A nanobody against an acidic, greasy face of a bacterial DNA-binding regulator

How does a binder hold a surface that is acidic and greasy at once? The site here, mostly helical, sets aspartates and glutamates close to phenylalanine, valine, leucine and isoleucine, with a glycine-rich loop at one side. Charge that suits the acids can be wasted on the greasy residues, and grease that suits those can leave the acids unanswered. The target is an XRE-family transcriptional regulator from Lactobacillales, a protein that binds DNA through a helix-turn-helix domain. The binder is a nanobody, which reaches its target mainly through three loops, CDR1, CDR2 and CDR3.

Nothing below is measured: the structures are modelled, and each effect on binding is a computed judgement, drawn from how a structure prediction model rated the interface.

Target sequence: MKNKVRGYRTMGGYNQKQLADILEITPQSLSAKENGRRSFNDFEKVLLLDLFKEIEPELTIDKLFFDQEVSKS
Starting nanobody: DVQLVESGGGLVQPGGSLRLSCAYSGSGFRILIIDWYRQAPGKERELVAGIIISRFSSADSTNYADSVKGRFTISRDSAKNTVYLQMNSLKPEDTAVYYCNAKALRNRGLYKYWGQGTQVTVSS

The two are predicted to dock like this:
């Protein structure tokens, strides 16, 4: 359950508190979401995509969140 | 600084309609989200609707409180730097002061700005 949010956050110069403030969540919740223990909701995904397109204009939801959830039956 | 100017409030009968406007301005900030909040007398301020101000997509990115879904529509006109709240099928319960709120980014810091509010009164 990996995503690239931490990578893009770091590349953009954001610490966890700053990005957590933007998403209106706690830094602990952001850490859990970055580590794949919790999922980002749809509103958070769109906001993050729009924010990170400043770094990479061709960024897509699939590229940013491709491995966020991997289910095994 | 970011400045917000609300307009469009007033007195309307139940079942009527109003359109609120929030003109936003300011340099040096990237505005990320414009929200409408409302506060009725004796109650806490509550989120009504929000819209992401995307720089890179025309895709609609809105959310609504359950109490207004299907009746209210948030929209924007980027050329005029204005966000609208179209309020249809108004009920007395919608009576409140409506506030525009901006969440704006500068140097990776989030800043929140509030308008002065506009009164909406729905009275039979």
């Amino acid at each position: 359950m990996k995503n690239k949010v931490r990578g893009y956050r770091t590349m953009g110069g954001y610490n966890q508190k700053q990005l957590a403030d933007i998403l209106e969540i706690t830094p602990q919740s952001l850490s859990a979401k970055e580590n794949g223990r919790r999922s980002f909701n749809d509103f958070e995904k769109v906001l993050l995509l729009d924010l990170f397109k400043e770094i990479e204009p061709e960024l897509t939801i699939d590229k940013l969140f491709f491995d966020q959830e991997v289910s095994k039956s | 600084d970011v400045q917000l100017v609300e307009s469009g409030g007033g007195l309307v009968q139940p079942g009527g309609s109003l359109r609120l406007s929030c003109a936003y301005s300011g340099s040096g900030f990237r505005i990320l989200i414009i929200d409408w909040y409302r506060q009725a007398p004796g109650k806490e301020r509550e989120l009504v609707a929000g819209i992401i101000i995307s720089r890179f997509s025309s895709a609609d990115s809105t959310n609504y409180a359950d109490s207004v879904k299907g009746r209210f529509t948030i929209s924007r006109d980027s050329a005029k730097n204005t966000v609208y709240l179209q309020m249809n099928s108004l009920k007395p319960e919608d009576t409140a002061v409506y506030y525009c709120n901006a969440k704006a980014l500068r140097n990776r810091g989030l800043y929140k700005y509030w308008g002065q509010g506009t009164q909406v009164t729905v009275s039979s």

Residues are numbered in order along each chain. In the starting model, the binder's R30 (CDR1) forms salt bridges with the target's D50 and E54, and K112 (CDR3) forms one with the target's E24. The binder's I33 (CDR1) and I52 (CDR2) cover the greasy F43 and L47, while R108 (CDR3) holds the glycine loop at G12 and G13. Each round makes two edits at once to the incumbent, the best design so far, so a result belongs to the pair.

Q: The first round makes S54→A in CDR2 and N107→P in CDR3. Is the pair expected to help or hurt?
A: It is expected to hurt badly, and the incumbent stays. S54 hydrogen-bonds to the target's D50, and A54 scarcely reaches it. N107 has only a marginal contact with Q18, and P107 has none that lasts. Elsewhere, R108 loses its hydrogen bonds to the backbone of G12 and G13. That loss may be part of the cost, though the model doesn't show which edit causes it.

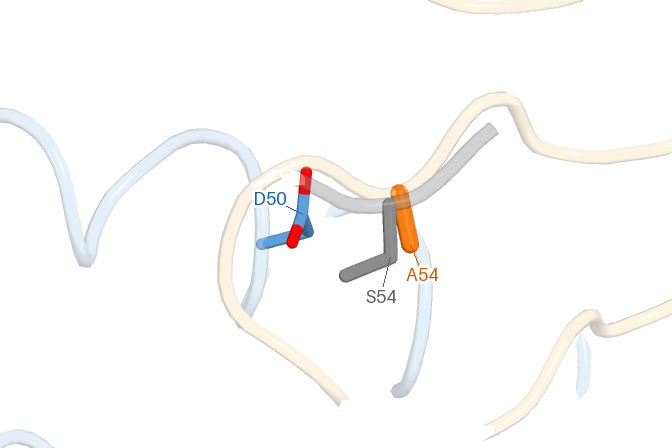
S54→A in close-up, with the old side chain gray, the new one orange and the target's D50 blue. Each close-up shows one of several predicted models, with close polar atoms joined by dashes; the description keeps to bonds found in a majority of the models.

Q: Next come R30→Y in CDR1 and I52→R in CDR2. Does the incumbent survive?
A: It does, because this pair is expected to hurt badly. R30 bridges the target's D50 and E54, and I52 lies against F43, V46 and L47. The model can't place the edited binder with confidence, so there are no new contacts to read. A likely reason is that R52 would bring charge to greasy neighbours while Y30 gives up charge beside acids.

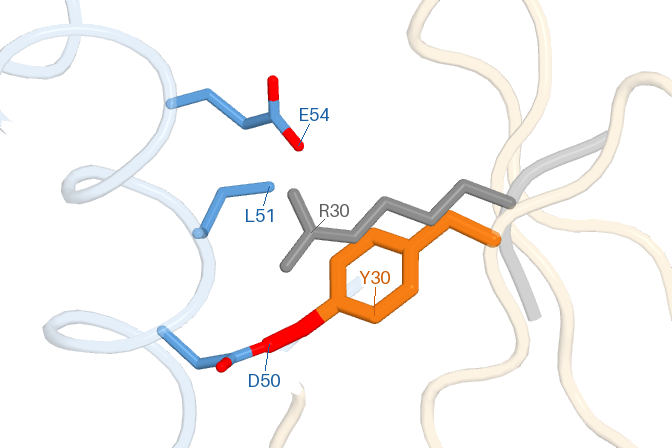
R30→Y in close-up, with the target's D50, L51 and E54.

Q: What should we predict for F56→K in CDR2 with R108→L in CDR3?
A: A large loss: the pair is expected to hurt badly and is dropped. F56 rests on the target's K53 and E54, while R108 hydrogen-bonds to the backbone of G12 and G13 and touches Y14. Again no trustworthy placement emerges. Leucine's side chain can't form hydrogen bonds, which probably costs the hold on the glycine loop.

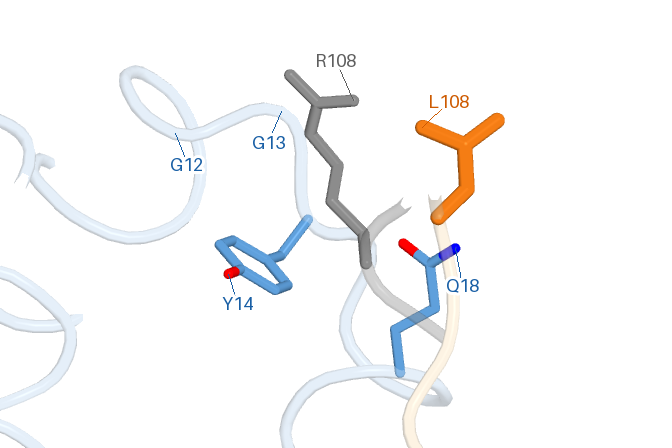
R108→L in close-up, the variant laid onto the earlier design's pose, with the target's G12, G13, Y14 and Q18.

Q: S54→N in CDR2 is now paired with R108→T in CDR3. Better or worse?
A: Far worse, by prediction, so the incumbent is unchanged. The binder settles in a different pose. N54 trades S54's hydrogen bond to D50 for one to the target's D21, and also touches E24. T108 keeps no lasting contact, where R108 had held G12, G13 and Y14. Threonine is shorter and uncharged, so it is probably a poor stand-in for arginine.

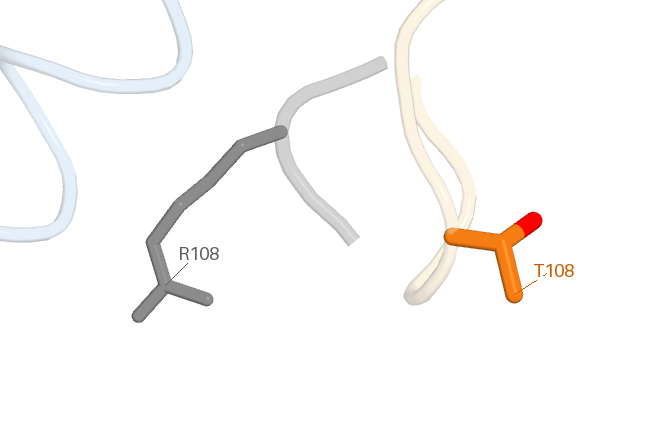
R108→T in close-up, the old binder laid onto the new pose, with no target residue close enough to be drawn.

Q: Two neighbours in CDR2 change together, S54→P and R55→E. Can the design afford both?
A: Yes: the pair is expected to help, and P54 and E55 are carried forward in a new incumbent. On paper there are losses. S54's hydrogen bond to the target's D50 goes, and so does R55's salt bridge with E54. Yet residue 55 keeps its backbone hydrogen bond to D50, F56 gains one there too, and R30 now touches L51. These contacts only partly explain the gain, since a glutamate near acids is not an obvious improvement.

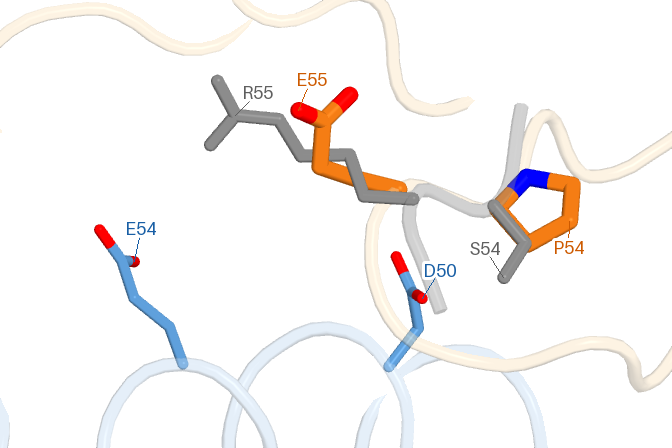
S54→P and R55→E in close-up, with the target's D50 and E54.

Q: From this incumbent, F56→P in CDR2 meets L105→N in CDR3. What follows?
A: The change is expected to hurt badly, and it is rejected. P56 loses F56's backbone hydrogen bond to D50 and its contacts with K53 and E54. L105 had sat against the target's I22, whereas N105 hydrogen-bonds to D50. The pose shifts, and R30 loses its hydrogen bond to the backbone of D50. Polar asparagine is probably a poor match for greasy I22.

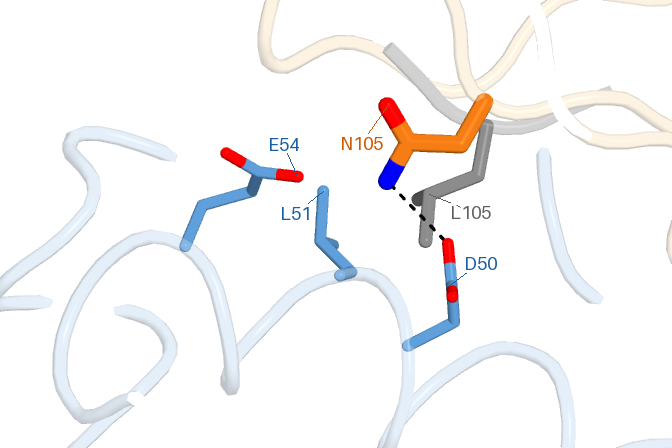
L105→N in close-up, the old binder laid onto the new pose, with the target's D50, L51 and E54.

Q: R30→K in CDR1 keeps the positive charge, and F56→Q in CDR2 comes with it. Is charge enough?
A: Not in this pairing, which is expected to hurt badly and is not kept. K30 retains the salt bridges with the target's D50 and E54 but loses R30's hydrogen bond to the backbone of D50 and its contact with L51. Q56 moves to V46, and the backbone hydrogen bonds from E55 and S57 to D50 disappear. Glutamine lacks phenylalanine's aromatic ring, which may matter here.

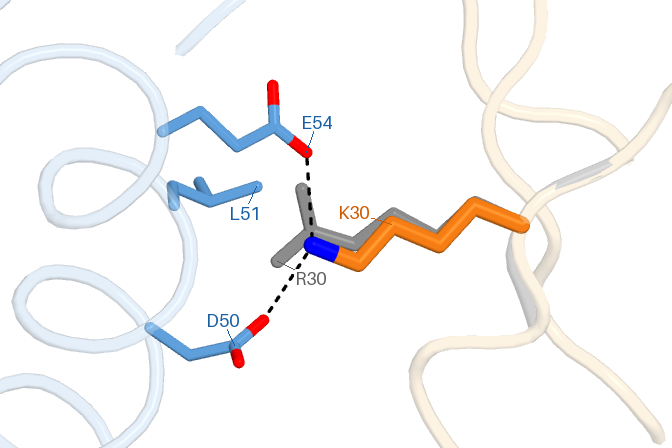
R30→K in close-up, with the target's D50, L51 and E54.

Q: I52→L in CDR2 swaps one greasy side chain for another, alongside L105→Q in CDR3. Is that mild enough to pass?
A: No, the pair is expected to hurt badly and the incumbent stands. L52 still meets the target's F43 and V46 but lets go of L47. Q105 gives up I22 for a hydrogen bond to Y14. E55's backbone hydrogen bond to D50 is lost as well. The polar glutamine probably suits the greasy I22 less well than leucine did.

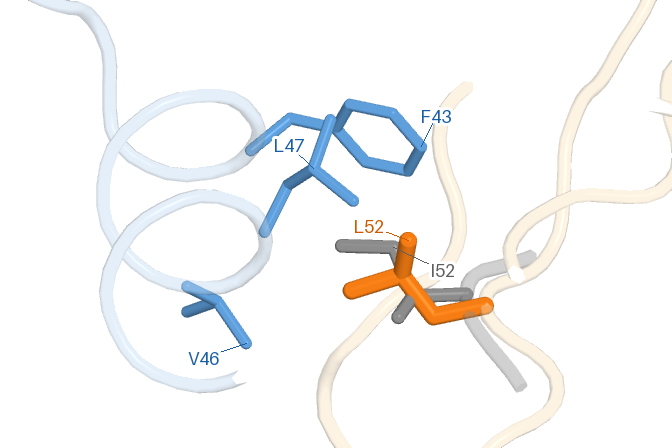
I52→L in close-up, with the target's F43, V46 and L47.

Q: How does the incumbent fare with R30→M in CDR1 and I52→W in CDR2?
A: Poorly: these edits are expected to hurt badly and are discarded. R30 had answered the target's D50 and E54, and I52 had covered F43, V46 and L47. No reliable pose is found for the edited binder, so its new contacts are unknown. Methionine carries no charge, so it can't replace arginine's salt bridges to the acids.

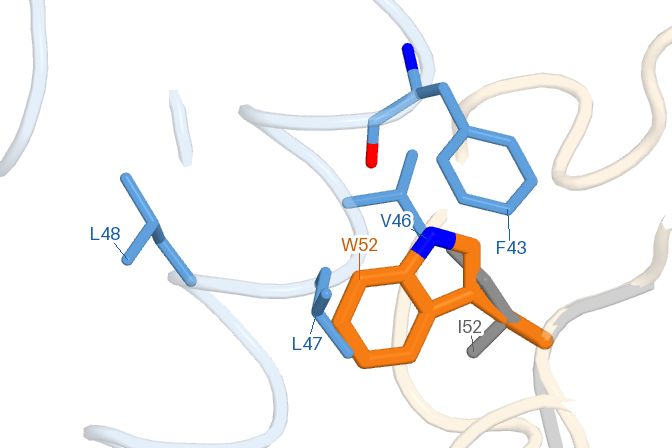
I52→W in close-up, the variant laid onto the earlier design's pose, with the target's F43, V46, L47 and L48.

Q: Both edits now fall in CDR3, R108→W and K112→N. Which way does the prediction go?
A: Sharply down; the pair is expected to hurt badly, and R108 and K112 remain. W108 finds no stable partner, so the hydrogen bonds to the backbone of G12 and G13 vanish. N112 drops the salt bridge with the target's E24, as an uncharged side chain must. L110 gains a contact with D21, which evidently doesn't make up for this.

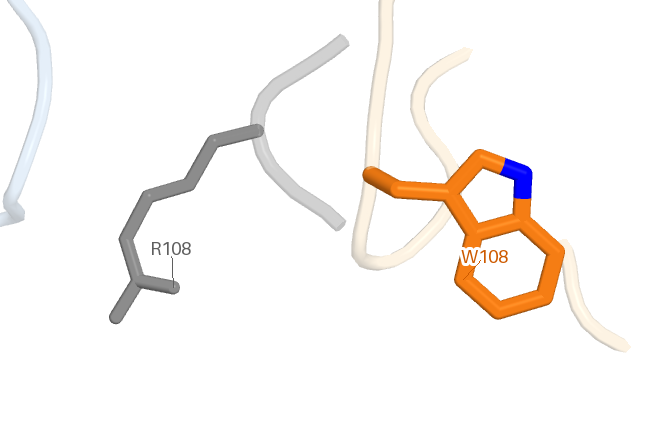
R108→W in close-up, the old binder laid onto the new pose, with no target residue close enough to be drawn.

Q: Back in CDR2, P54→A is tried with F56→I. Is either position tolerant?
A: The pair is expected to hurt, though less severely than most so far, and it is not adopted. A54 does come against the target's D50. I56, however, loses everything F56 had: the backbone hydrogen bond to D50 and the contacts with K53 and E54. S57's hydrogen bonds to D50 go too. Isoleucine is smaller than phenylalanine and has no ring, which may explain part of this.

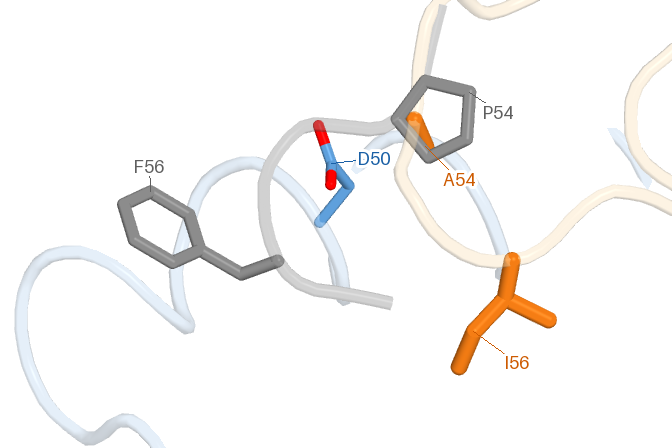
P54→A and F56→I in close-up, the old binder laid onto the new pose, with the target's D50.

Q: Can more polar character help in CDR2, with F56→N and S57→T?
A: It is expected to hurt badly, and the incumbent holds. N56 is hardly idle: it hydrogen-bonds to the target's D50, and its backbone bonds to K53. But T57 loses both of S57's hydrogen bonds to D50, and E55 loses its own. Asparagine's polar contacts probably don't replace what the larger aromatic ring supplied.

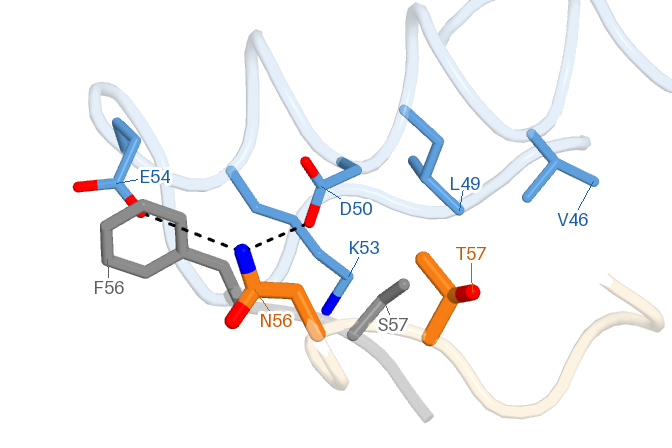
F56→N and S57→T in close-up, with the target's V46, L49, D50, K53 and E54.

Q: I33→W in CDR1 and L105→M in CDR3 both stay hydrophobic. Does the pair earn a place?
A: It does: the pair is expected to help, and W33 and M105 join the incumbent. I33 touched the target's F43 and L47; W33 reaches those and also I22 and E24. M105 keeps I22 and adds Y14 and L51. K103 gives up its salt bridge with E24, yet the balance is favourable. Tryptophan's larger aromatic surface probably suits this greasy area.

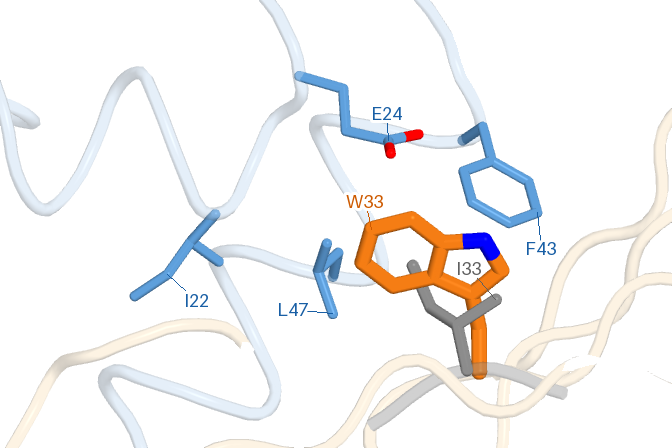
I33→W in close-up, with the target's I22, E24, F43 and L47.

Q: What becomes of the new incumbent under L32→T in CDR1 and R108→P in CDR3?
A: This pair is expected to hurt badly, so neither edit is kept. L32 had only marginal contact with the target's I22 and L47, while R108 was still hydrogen-bonding to the backbone of G12 and G13. The model finds no dependable pose for the variant. Proline's side chain can't form those hydrogen bonds, a plausible share of the loss.

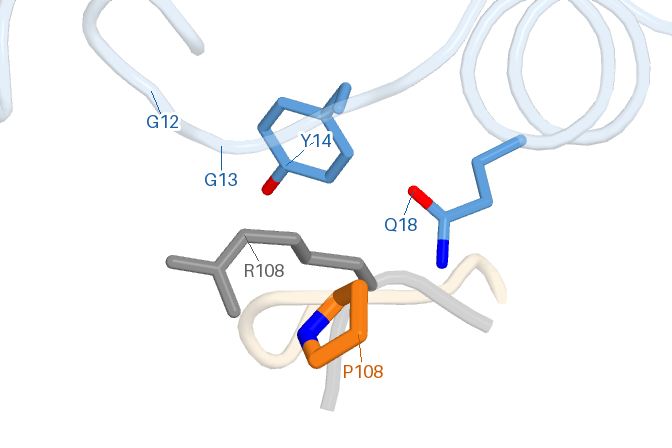
R108→P in close-up, with the target's G12, G13, Y14 and Q18.

Q: S57→Y in CDR2 and L110→R in CDR3 both add size and reach. Do extra contacts pay?
A: Here they are expected to hurt badly, and the incumbent is retained. Y57 hydrogen-bonds to the target's D42 and touches K45, V46 and I61. R110 forms a salt bridge with E24 and a hydrogen bond to the backbone of L23. Against that, S57's hydrogen bonds to D50 are gone, and S61 and N63 leave F43. Tyrosine is much bigger than serine and may disturb its neighbours.

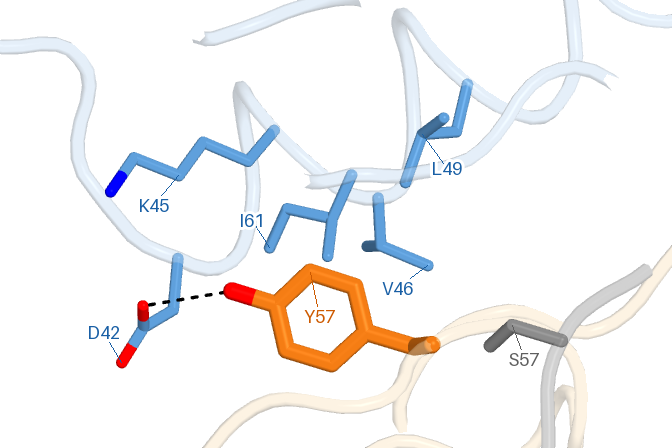
S57→Y in close-up, the old binder laid onto the new pose, with the target's D42, K45, V46, L49 and I61.

Q: F56→T in CDR2 and R108→I in CDR3 revisit two familiar positions. Any change of fortune?
A: None; the edits are expected to hurt badly and are turned down. F56 had its backbone hydrogen bond to D50 and its contacts with the target's K53 and E54, and R108 had the glycine loop. The variant's placement is too uncertain to interpret. Isoleucine, like leucine before it, can't make R108's hydrogen bonds.

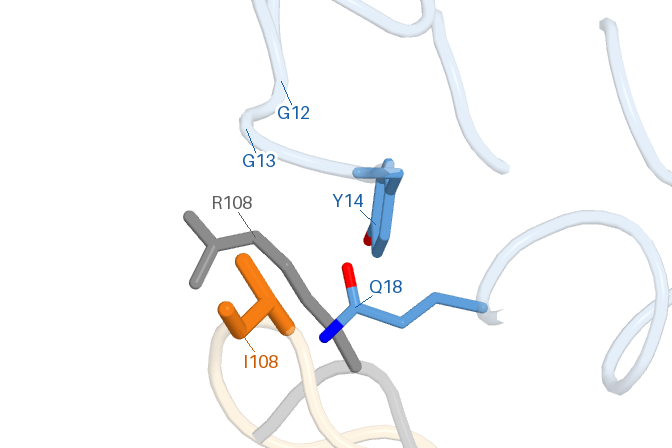
R108→I in close-up, with the target's G12, G13, Y14 and Q18.

Q: F56→H in CDR2 keeps an aromatic ring, and N107→Y in CDR3 adds one. Is this the swap position 56 accepts?
A: Apparently not, as the pair is expected to hurt, though not drastically, and F56 and N107 stay. H56 preserves the backbone hydrogen bond to the target's D50 and the contacts with K53 and E54, and even adds a hydrogen bond to E54. Y107, like N107, only grazes Q18. The contacts don't explain the loss.

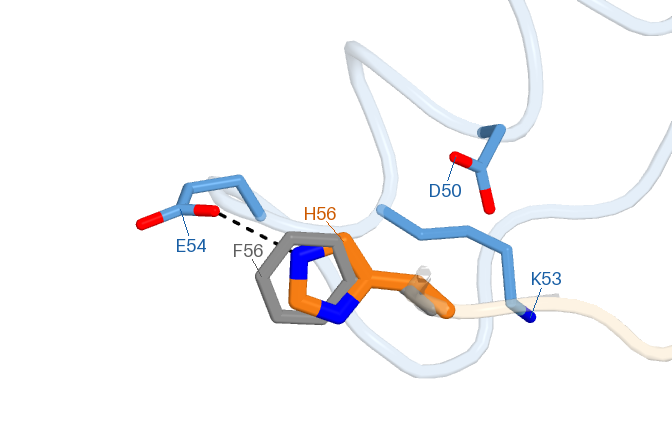
F56→H in close-up, with the target's D50, K53 and E54.

Q: In CDR3, L110→G removes a side chain while K112→R keeps a charge. What is the verdict?
A: The pair is expected to help, and G110 and R112 enter the incumbent. L110 had touched the target's D21, I22 and E24, and G110 is left with little. R112 keeps the salt bridge with E24, as its positive charge allows. Meanwhile K103 gains a hydrogen bond to the backbone of D21 and a contact with I22, and L32 now meets L47. Which edit brings these gains can't be told.

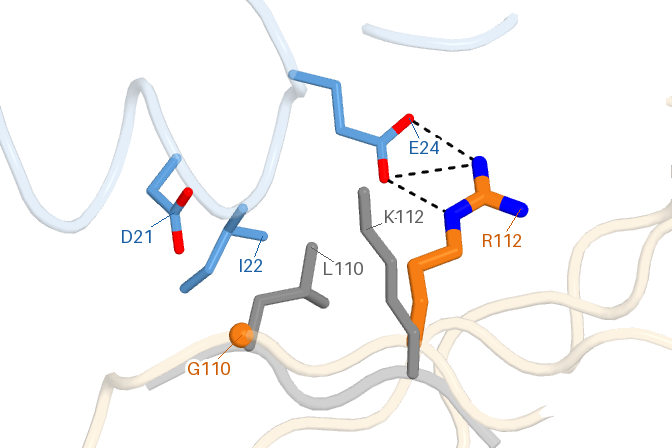
L110→G and K112→R in close-up, with the target's D21, I22 and E24.

That incumbent is the overall best, predicted to bind far better than the start. It carries I33→W, S54→P, R55→E, L105→M, L110→G and K112→R.

Final design: DVQLVESGGGLVQPGGSLRLSCAYSGSGFRILWIDWYRQAPGKERELVAGIIIPEFSSADSTNYADSVKGRFTISRDSAKNTVYLQMNSLKPEDTAVYYCNAKAMRNRGGYRYWGQGTQVTVSS

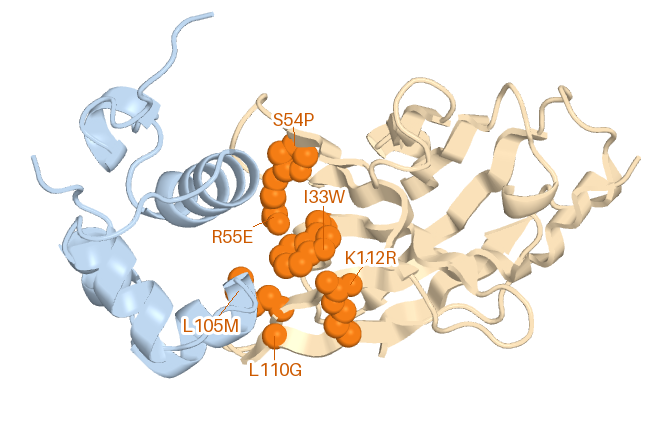
The whole final complex, target pale blue and binder pale orange, with the side chains that differ from the start as orange spheres.

What, then, do the predictions favor against this target? For the acids, positive charge at the edges: R30 facing D50 and E54, and R112 facing E24. Lysine also served at 112, but K30 failed in its pairing despite keeping its salt bridges. For the greasy strip of F43, V46 and L47, they favor I52 and a broad aromatic at 33; near I22, a hydrophobic side chain at 105, since both polar replacements there sat in losing pairs. For the glycine loop, R108 looks hard to replace: leucine, threonine, tryptophan, proline and isoleucine all came in pairs that lost heavily. F56 is similar, with seven replacements and no success, even from histidine.

The advice on what to avoid follows: charge at 52, loss of charge at 30 or 112, and bulk at 57, where S57 hydrogen-bonds to D50. Extra contacts alone are no guide, as Y57 with R110 shows, and giving some up can be harmless, as P54 with E55 and G110 with R112 suggest. Because every round changed two residues, each of these lessons is a lean rather than a proof, and only an experiment could show whether the final design binds at all.